A binder for this site has to satisfy two kinds of chemistry at once. The target, a zinc-finger domain-containing protein from a Pseudonocardiaceae bacterium, presents aromatic and small nonpolar side chains along a helix and a nearby strand, with arginines and glutamates around them. The binder, a nanobody, must cover the oily surface while accommodating those charges.

Target sequence: MILWQLNDSSRHGYDAPAPIIGDQVRALCGVSLVITREGLTEDAWEGRPPLCVDCATAYVERHAMATQP

Starting nanobody: QVQLQESGGGLVQAGGSLRLSCAASGSIDGIDVEGWYRQAPGKEREFVAGIISDGYRLYADSVKGRFTISRDNDTVYLQMNSLKPEDTAVYYCAALIFGDSGEHGAQFYWGQGTQVTVSS

Structure prediction before any mutation:
């Protein structure tokens, strides 16, 4: 499934079963990022950081199907 | 909570046009993508068109050049031109939120759907 993580002040999507602190993952836009506790906290999400457009585009193109209400 | 309300569906001849509207209300400040999906009988729901929060617009290949998505305040529009029988489906407005401090996955909000029927 696609999870969203703050990296370099933007929100990036990546494919994983869960956010595992310390893991290196590849975002949908192609950048590498490391999952951090700081990027998962309420402080990091305050003000709702800007969305990486390339990740959002890739998400919509890959996930044409909605599965949940 | 986000509520979405669609309108503008109907019956139209092939080659005709329709304009769908989607009014959003509630906690709309966090919406990352607003757009349209469709579902034909016996098929899975598929992406049609969307607007990302920065204004970038996306279209499924099957509708490029025929459909145009736009947004005016809290209302998103889908202009559908050169309609084909294959476009027949229930069209759903959708709002997508990509993660927050408590939920790191995508969250989807749906309208109740509006029927579009294109006869040959």
């Amino acid at each position: 499934m696609i999870l969203w993580q703050l990296n370099d002040s933007s929100r990036h999507g990546y494919d994983a079963p869960a956010p595992i602190i310390g893991d290196q993952v590849r975002a949908l836009c192609g950048v590498s990022l490391v999952i951090t506790r700081e990027g998962l906290t309420e402080d990091a999400w305050e003000g709702r950081p800007p969305l990486c457009v390339d990740c959002a585009t890739a998400y919509v193109e890959r996930h044409a199907m909605a599965t949940q209400p | 909570q986000v509520q979405l309300q669609e309108s503008g569906g109907g019956l139209v001849q092939a080659g005709g046009s329709l304009r769908l509207s989607c009014a959003a209300s509630g906690s709309i400040d966090g919406i990352d993508v607003e757009g349209w999906y469709r579902q034909a009988p016996g098929k899975e729901r598929e992406f049609v068109a969307g607007i990302i929060s920065d204004g970038y617009r996306l279209y499924a290949d099957s509708v490029k050049g025929r459909f145009t998505i736009s947004r005016d305040n809290d209302t998103v529009y889908l202009q559908m031109n050169s309609l084909k029988p294959e476009d027949t489906a229930v069209y759903y407005c959708a709002a997508l939120i990509f993660g927050d401090s408590g939920e790191h996955g995508a969250q989807f909000y749906w309208g109740q759907g509006t029927q579009v029927t294109v006869s040959s």

All structures and binding changes here are computed predictions, with nothing measured at the bench. Residues are numbered sequentially along each chain, not by an antibody scheme.

At the start, CDR1 meets the target's arginines, CDR2 and the framework lie along the helix and its tail, and CDR3 spans helix and strand. Each step edits the best design so far, and only improvements are carried forward.

## Step 1: Methionine at 105

In the model, G105M renders the binder about as sticky toward the target as before. Gly105 in CDR3 only grazes the target's Ile2, Leu3 and Trp4, while methionine reaches its Met1. That contact with the chain's end brings no evident benefit, so glycine stays.

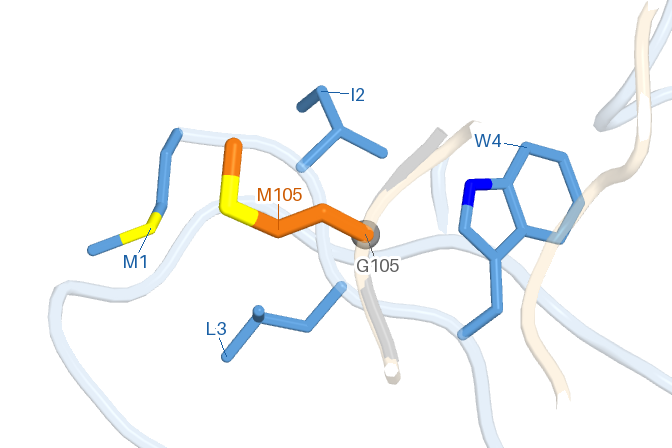
G105M near target Met1, Ile2, Leu3 and Trp4, with the old residue gray, the new one orange and the target's residues blue. Dashes in these pictures mark polar contacts in a single prediction; the discussion ignores those that don't recur across predictions.

## Step 2: Glycine at 32

In the D32G variant, predicted recognition of the target is poorer. Asp32 in CDR1 forms salt bridges with target Arg11 and Arg48 and rests against Leu51. Glycine offers neither charge nor side chain, which probably explains the loss, though the variant cannot be placed reliably on the target.

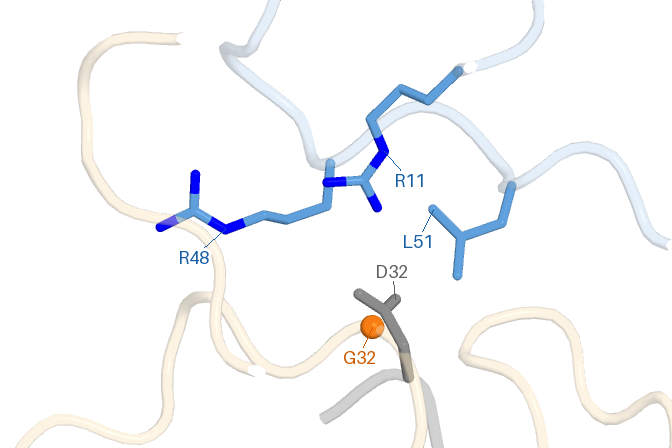
D32G with target Arg11, Arg48 and Leu51.

## Step 3: Tryptophan at 108

F108W is expected to leave the nanobody better able to bind, and it is carried forward. Phe108 in CDR3 lies against target Tyr59 and Ala66. Tryptophan, larger and equipped with a ring NH, lies against Tyr59 and His63 and hydrogen-bonds to Tyr59.

Elsewhere, binder Val33 now meets target Val60, and framework Tyr37 and Arg45 hydrogen-bond to the target backbone at His63 and Ala66, respectively. The benefit may therefore extend beyond the ring itself.

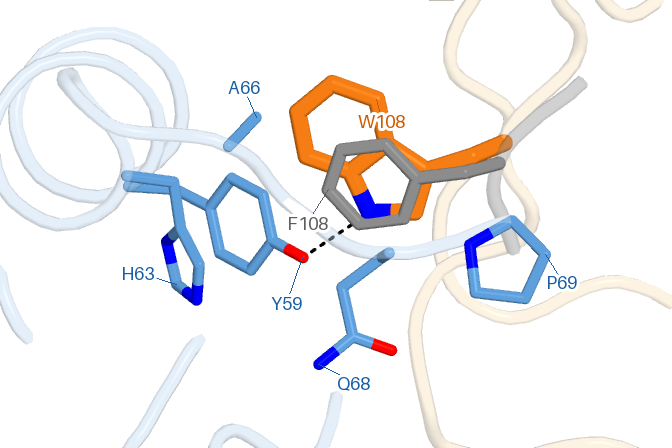
F108W with target Tyr59, His63 and Ala66.

## Step 4: Isoleucine at 96

My read on the prediction for L96I is probably no real difference in affinity. Leu96 in CDR3 sits against target Tyr59, which isoleucine only brushes, and binder Ser101 loses a hydrogen bond to target Glu42. Neither contact seems decisive, and leucine stays.

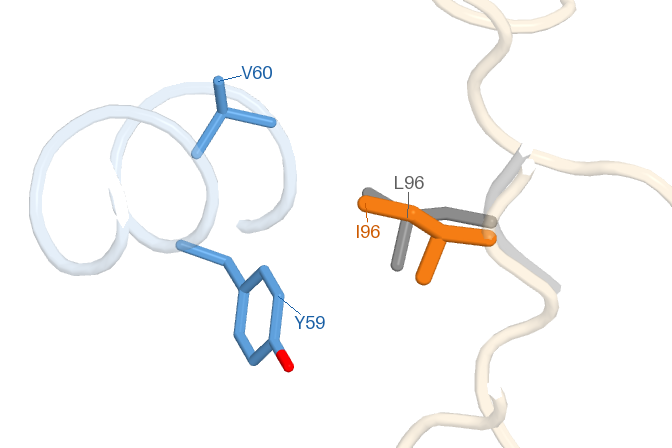
L96I with target Tyr59 and Val60.

## Step 5: Leucine at 52

With I52L in place, the modelled target is engaged worse than by the best design so far. Ile52 in CDR2 contacts target Ala56, and leucine adds Val53. However, the contacts that binder Val33, Tyr37 and Arg45 gained in step 3 disappear, with Tyr37 switching to the backbone of target Val60. Moving the side chain's branch may change how the binder sits along the helix.

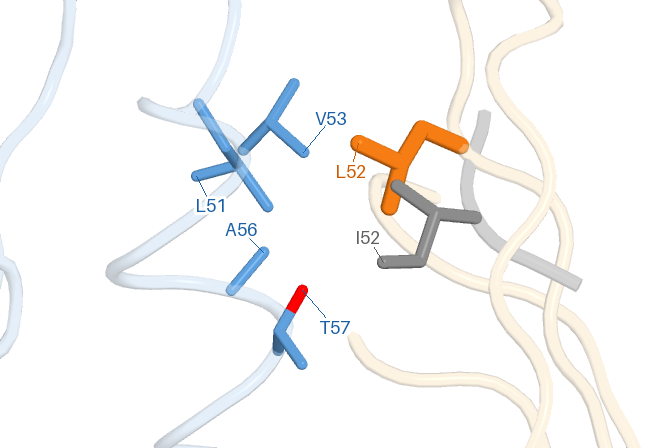
I52L with target Leu51, Val53, Ala56 and Thr57.

## Step 6: Threonine at 58

L58T renders the binder less sticky in the prediction. Leu58 in CDR2 covers target Thr57 and Val60. Threonine keeps Thr57 and hydrogen-bonds to Glu61 but gives up Val60, and framework contacts with target His63, Met65 and Ala66 vanish. The new polar bond appears to be a poor trade for nonpolar coverage.

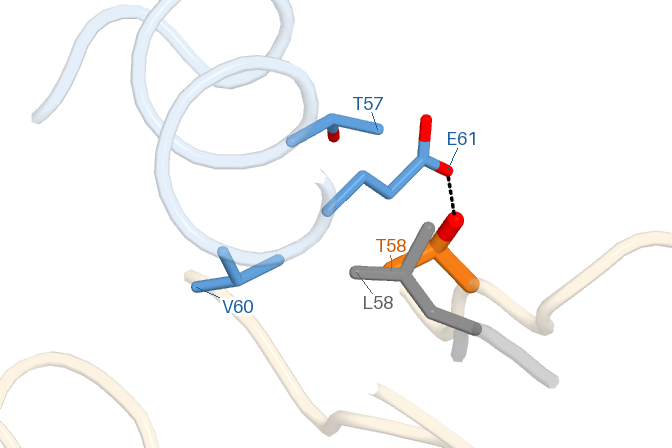
L58T with target Thr57, Val60 and Glu61.

## Step 7: Leucine at 105

In the G105L variant, computed recognition is poorer than in the best design so far. Where glycine skims target Ile2 and Trp4, leucine leans on Met1 and Leu3. The framework meanwhile loses contacts with target His63, Met65 and Ala66, suggesting that bulk here is paid for elsewhere in the interface.

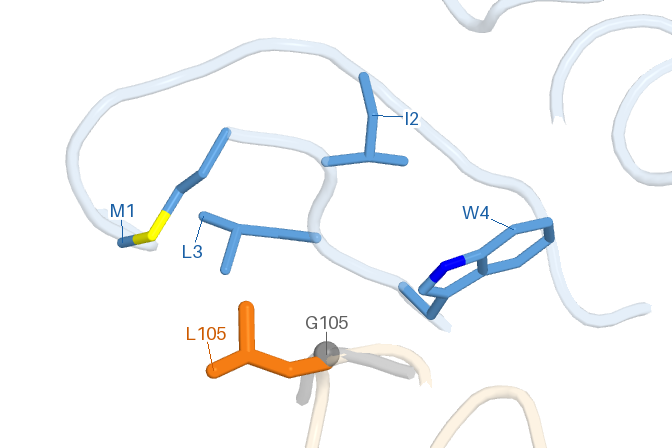
G105L with target Met1, Ile2, Leu3 and Trp4.

## Step 8: Valine at 99

G99V is predicted to leave the nanobody less able to bind. The backbone of Gly99 in CDR3 hydrogen-bonds to target Arg48. Valine loses that bond and makes only glancing contact with Trp4 and Trp45, while the framework contacts rearrange. Glycine permits backbone angles that other residues resist, and this loop may need them.

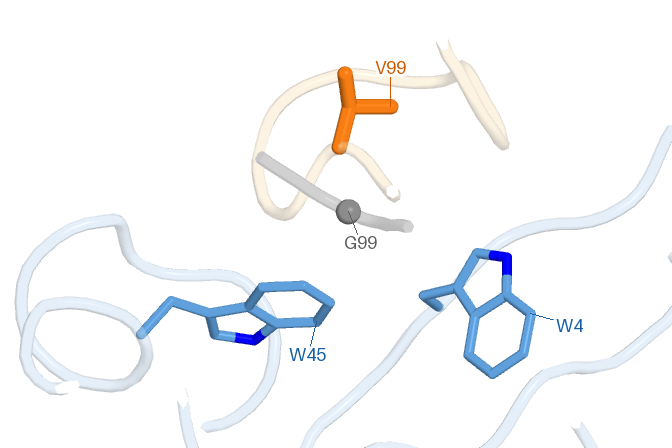
G99V with target Trp4 and Trp45.

## Step 9: Leucine at 97

For I97L, the prediction points to a probable loss in affinity. Ile97 in CDR3 hardly reaches target Arg48, and leucine has no consistent target partner, so direct contacts explain little. Binder Asp54 and Ser101 lose their respective contacts with target Val53 and Glu42, hinting at an indirect effect.

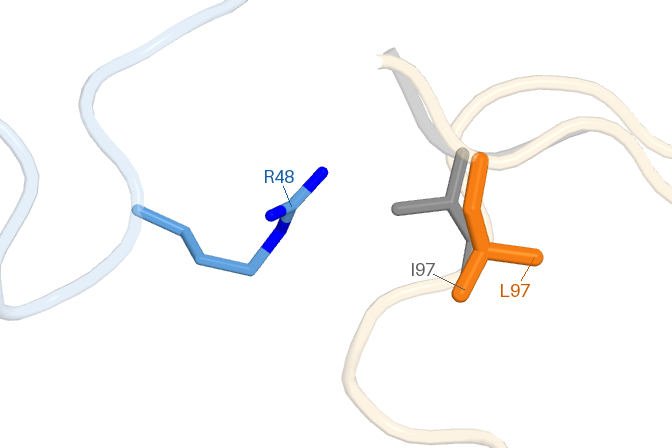
I97L with target Arg48.

## Step 10: Lysine at 58

With L58K in place, predicted engagement of the target is worse. Lysine forms a salt bridge with target Glu61 but abandons leucine's contacts with Thr57 and Val60. Framework contacts with target Ala64, Met65 and Ala66 also go. As with threonine, pairing with the glutamate seems not to replace what leucine provides.

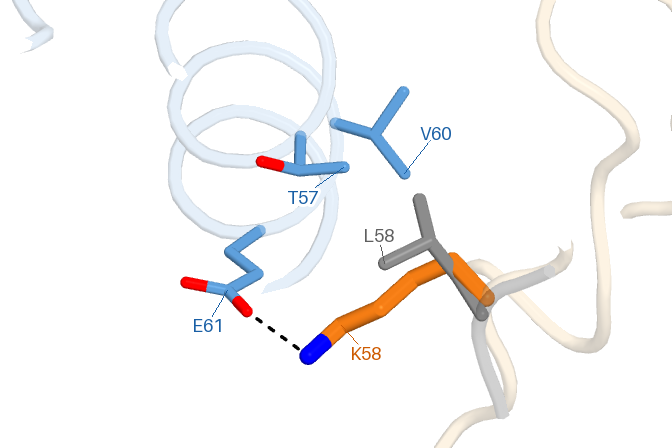
L58K with target Thr57, Val60 and Glu61.

## Step 11: Asparagine at 102

G102N makes the modelled binder neither noticeably more nor less sticky. Gly102 in CDR3 lightly touches target Glu42, and asparagine finds no lasting partner. Binder Ser101 loses its bond to Glu42, while framework Arg45 gains contact with target Gln68. The position looks peripheral, and glycine stays.

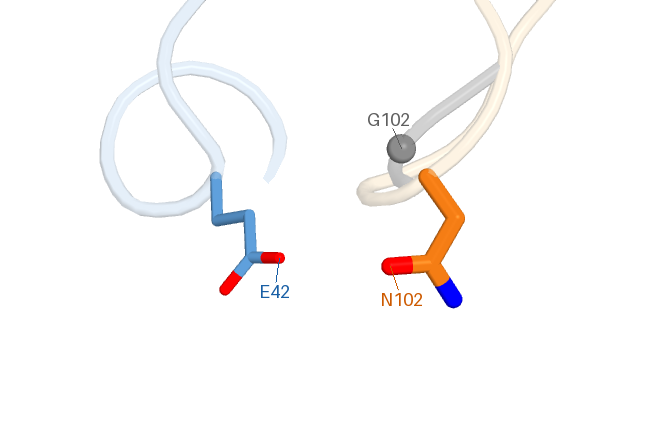
G102N with target Glu42.

## Step 12: Tyrosine at 98

In the F98Y variant, predicted recognition is far poorer. Phe98 in CDR3 nestles among target Trp4, Leu51, Ala56 and Tyr59, and its backbone hydrogen-bonds to Arg11 and Arg48. The variant has no dependable bound structure to inspect. Plausibly, this largely nonpolar pocket has neither room nor a partner for the added hydroxyl.

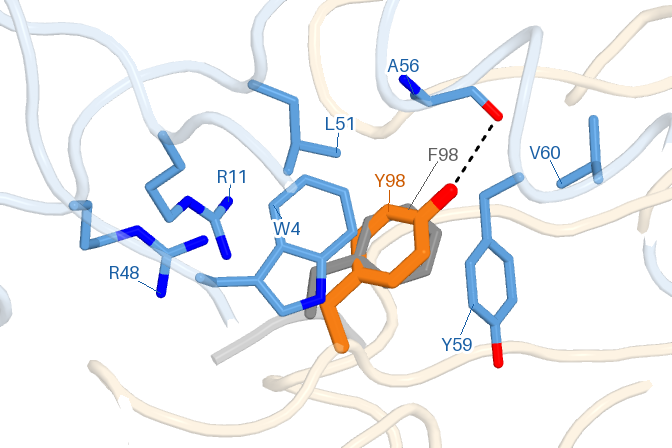
F98Y with target Trp4, Arg11, Arg48, Leu51, Ala56 and Tyr59.

## Step 13: Arginine at 105

G105R is expected to leave the nanobody less able to bind. Like leucine, arginine exchanges glycine's faint contacts for target Met1 and Leu3, and the same framework contacts are lost. Methionine was tolerated here, but in the starting design, which did not yet have the bonds to target His63 and Ala66 to lose.

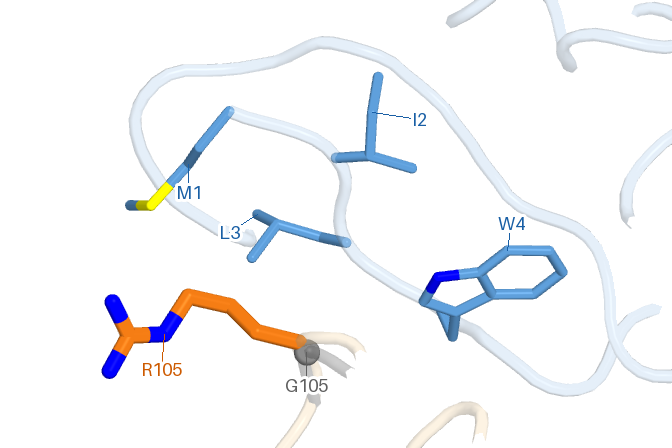
G105R with target Met1, Ile2, Leu3 and Trp4.

## Step 14: Arginine at 104

I read the prediction for H104R as a probable gain in affinity, and the edit is carried forward alongside F108W. His104 in CDR3 makes a backbone-to-backbone hydrogen bond with target Trp4 and touches Leu40. Arginine keeps both, lies against Trp4 and Trp45, hydrogen-bonds to the backbones of Leu40 and Thr41, and forms a salt bridge with Glu42.

Its long stem and charged, bond-donating tip seem well matched to this mixed aromatic and acidic patch. Neighboring binder Glu103 also gains contact with target Pro19 and a salt bridge with Arg37, although binder Tyr56, Phe98 and Ser101 give up some interactions.

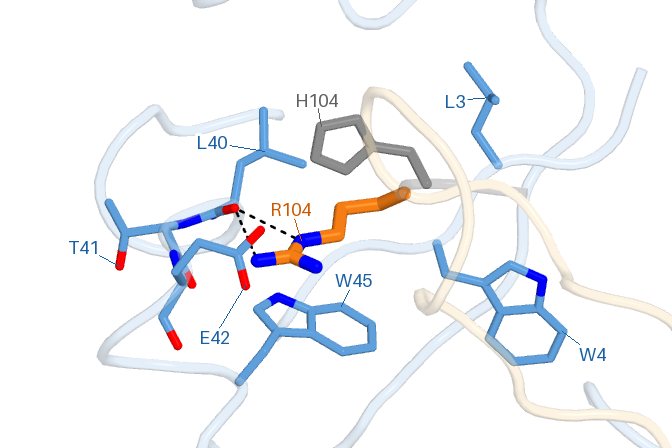
H104R with target Trp4, Leu40, Thr41, Glu42 and Trp45.

## Step 15: Leucine at 52, with Arg104

With I52L added to this new design, the target is engaged far worse in the model. Ile52 now touches target Val53, Ala56 and Thr57, and leucine loses Thr57. Once more, binder Val33 leaves target Val60, and binder Tyr37 moves its bond from target His63 to Val60. Since the two side chains are isomers, shape is the likely cause.

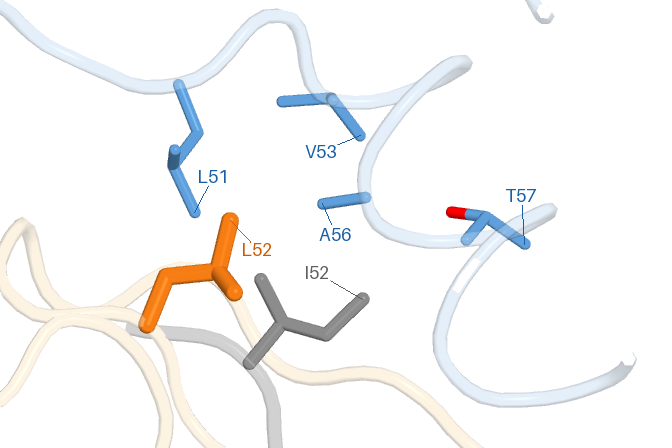
I52L with target Leu51, Val53, Ala56 and Thr57.

## Step 16: Isoleucine at 33

V33I is computed to render the binder far less sticky. Val33 in CDR1 touches target Val60, and isoleucine also reaches Leu51. But the binder shifts, its Asp32 loses contact with that same leucine, and framework contacts with target His63 and Met65 break. One extra carbon may be enough to crowd this spot.

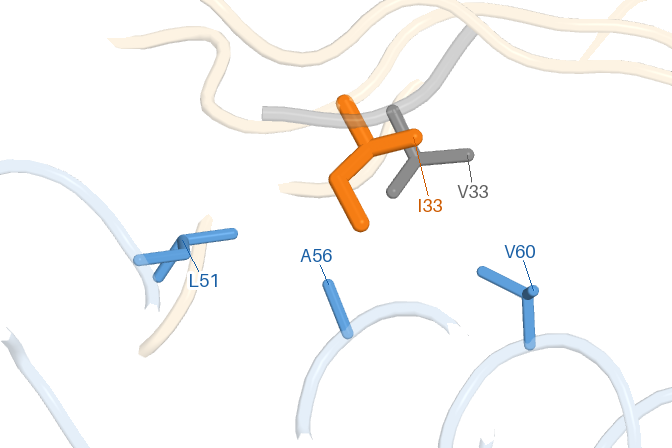
V33I with target Leu51, Ala56 and Val60.

## Step 17: Glycine at 32, with Arg104 and Trp108

In this D32G variant, predicted recognition is far poorer than in the best design so far. The edit removes aspartate's salt bridge to target Arg11 and its contact with Leu51, and again no trustworthy placement emerges. The gains in CDR3 apparently cannot stand in for this anchor.

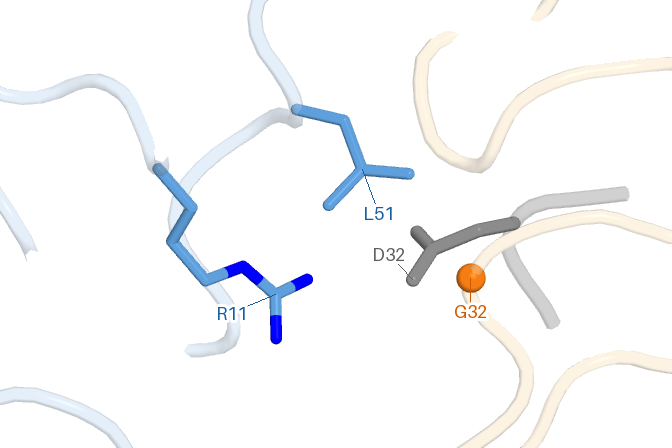
D32G with target Arg11 and Leu51.

## Step 18: Phenylalanine at 108

The reversion W108F is expected to leave the nanobody less able to bind. Phenylalanine still rests against target Tyr59 but lacks tryptophan's hydrogen bond to it and its contact with His63. Binder Tyr37 also loses its bond to target His63, supporting the idea that tryptophan helps seat the framework.

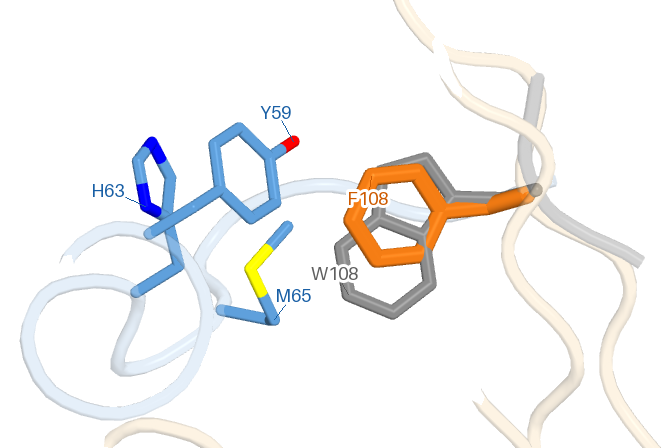
W108F with target Tyr59, His63 and Met65.

## Step 19: Tyrosine at 99

My read on the computed result for G99Y is probably a large loss in affinity. Glycine now just brushes target Trp4 and Trp45. Tyrosine reaches Glu42, but the binder shifts, and framework Glu46 and Phe47 lose their hold on target Met65 and Ala64. Together with valine's result, this suggests the loop needs glycine's small size or flexibility.

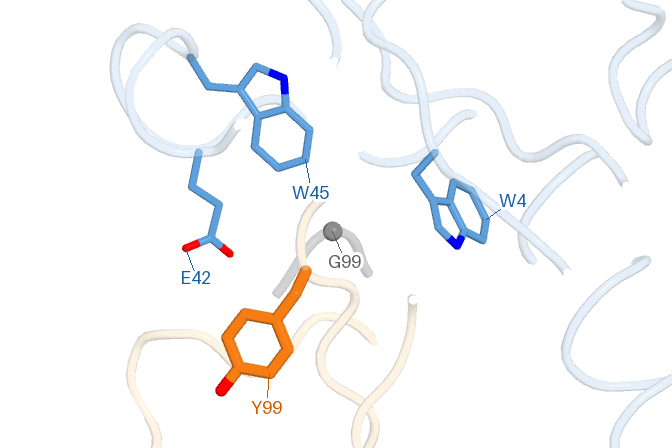
G99Y with target Trp4, Glu42 and Trp45.

## What the predictions favor

The best design overall is H104R+F108W. Its predicted binding is far better than that of the start, with moderate confidence in the modelled interface.

Final nanobody: QVQLQESGGGLVQAGGSLRLSCAASGSIDGIDVEGWYRQAPGKEREFVAGIISDGYRLYADSVKGRFTISRDNDTVYLQMNSLKPEDTAVYYCAALIFGDSGERGAQWYWGQGTQVTVSS

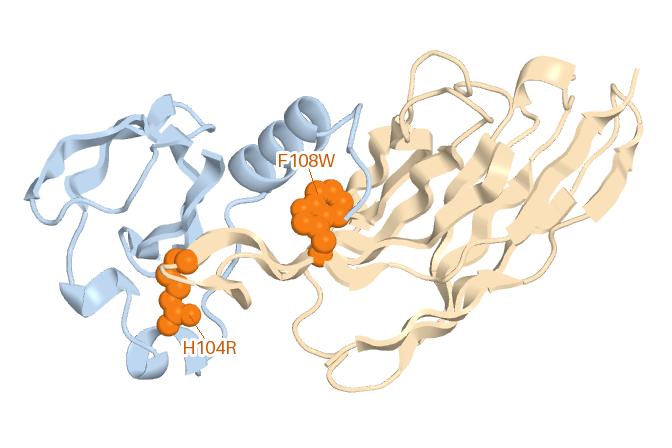
The final complex, with the target pale blue, the binder pale orange and the changed side chains, Arg104 and Trp108, as orange spheres.

The predictions favor an interface carried by CDR3. Phenylalanine at 98 fills the target's pocket of Trp4, Leu51, Ala56 and Tyr59. Arginine at 104 complements the target's tryptophans, backbone and Glu42, while tryptophan at 108 combines aromatic contact with a hydrogen bond to target Tyr59. In CDR1, aspartate at 32 supplies a negative charge opposite target Arg11.

Along the helix, the favored binder residues are nonpolar and specific in shape: Val33, Ile52 and Leu58. Within CDR3, Ile97, Gly99 and Gly105 are best left alone, while positions 96 and 102 tolerate the edits tried without gaining from them.

The predictions argue against a hydroxyl on the ring at 98, removing the side chain at 32, added bulk at 33, 99 or 105, leucine at 52, and polar replacements at 58. Above all, they disfavor a new local contact that costs the framework its hold on the target from His63 to Ala66.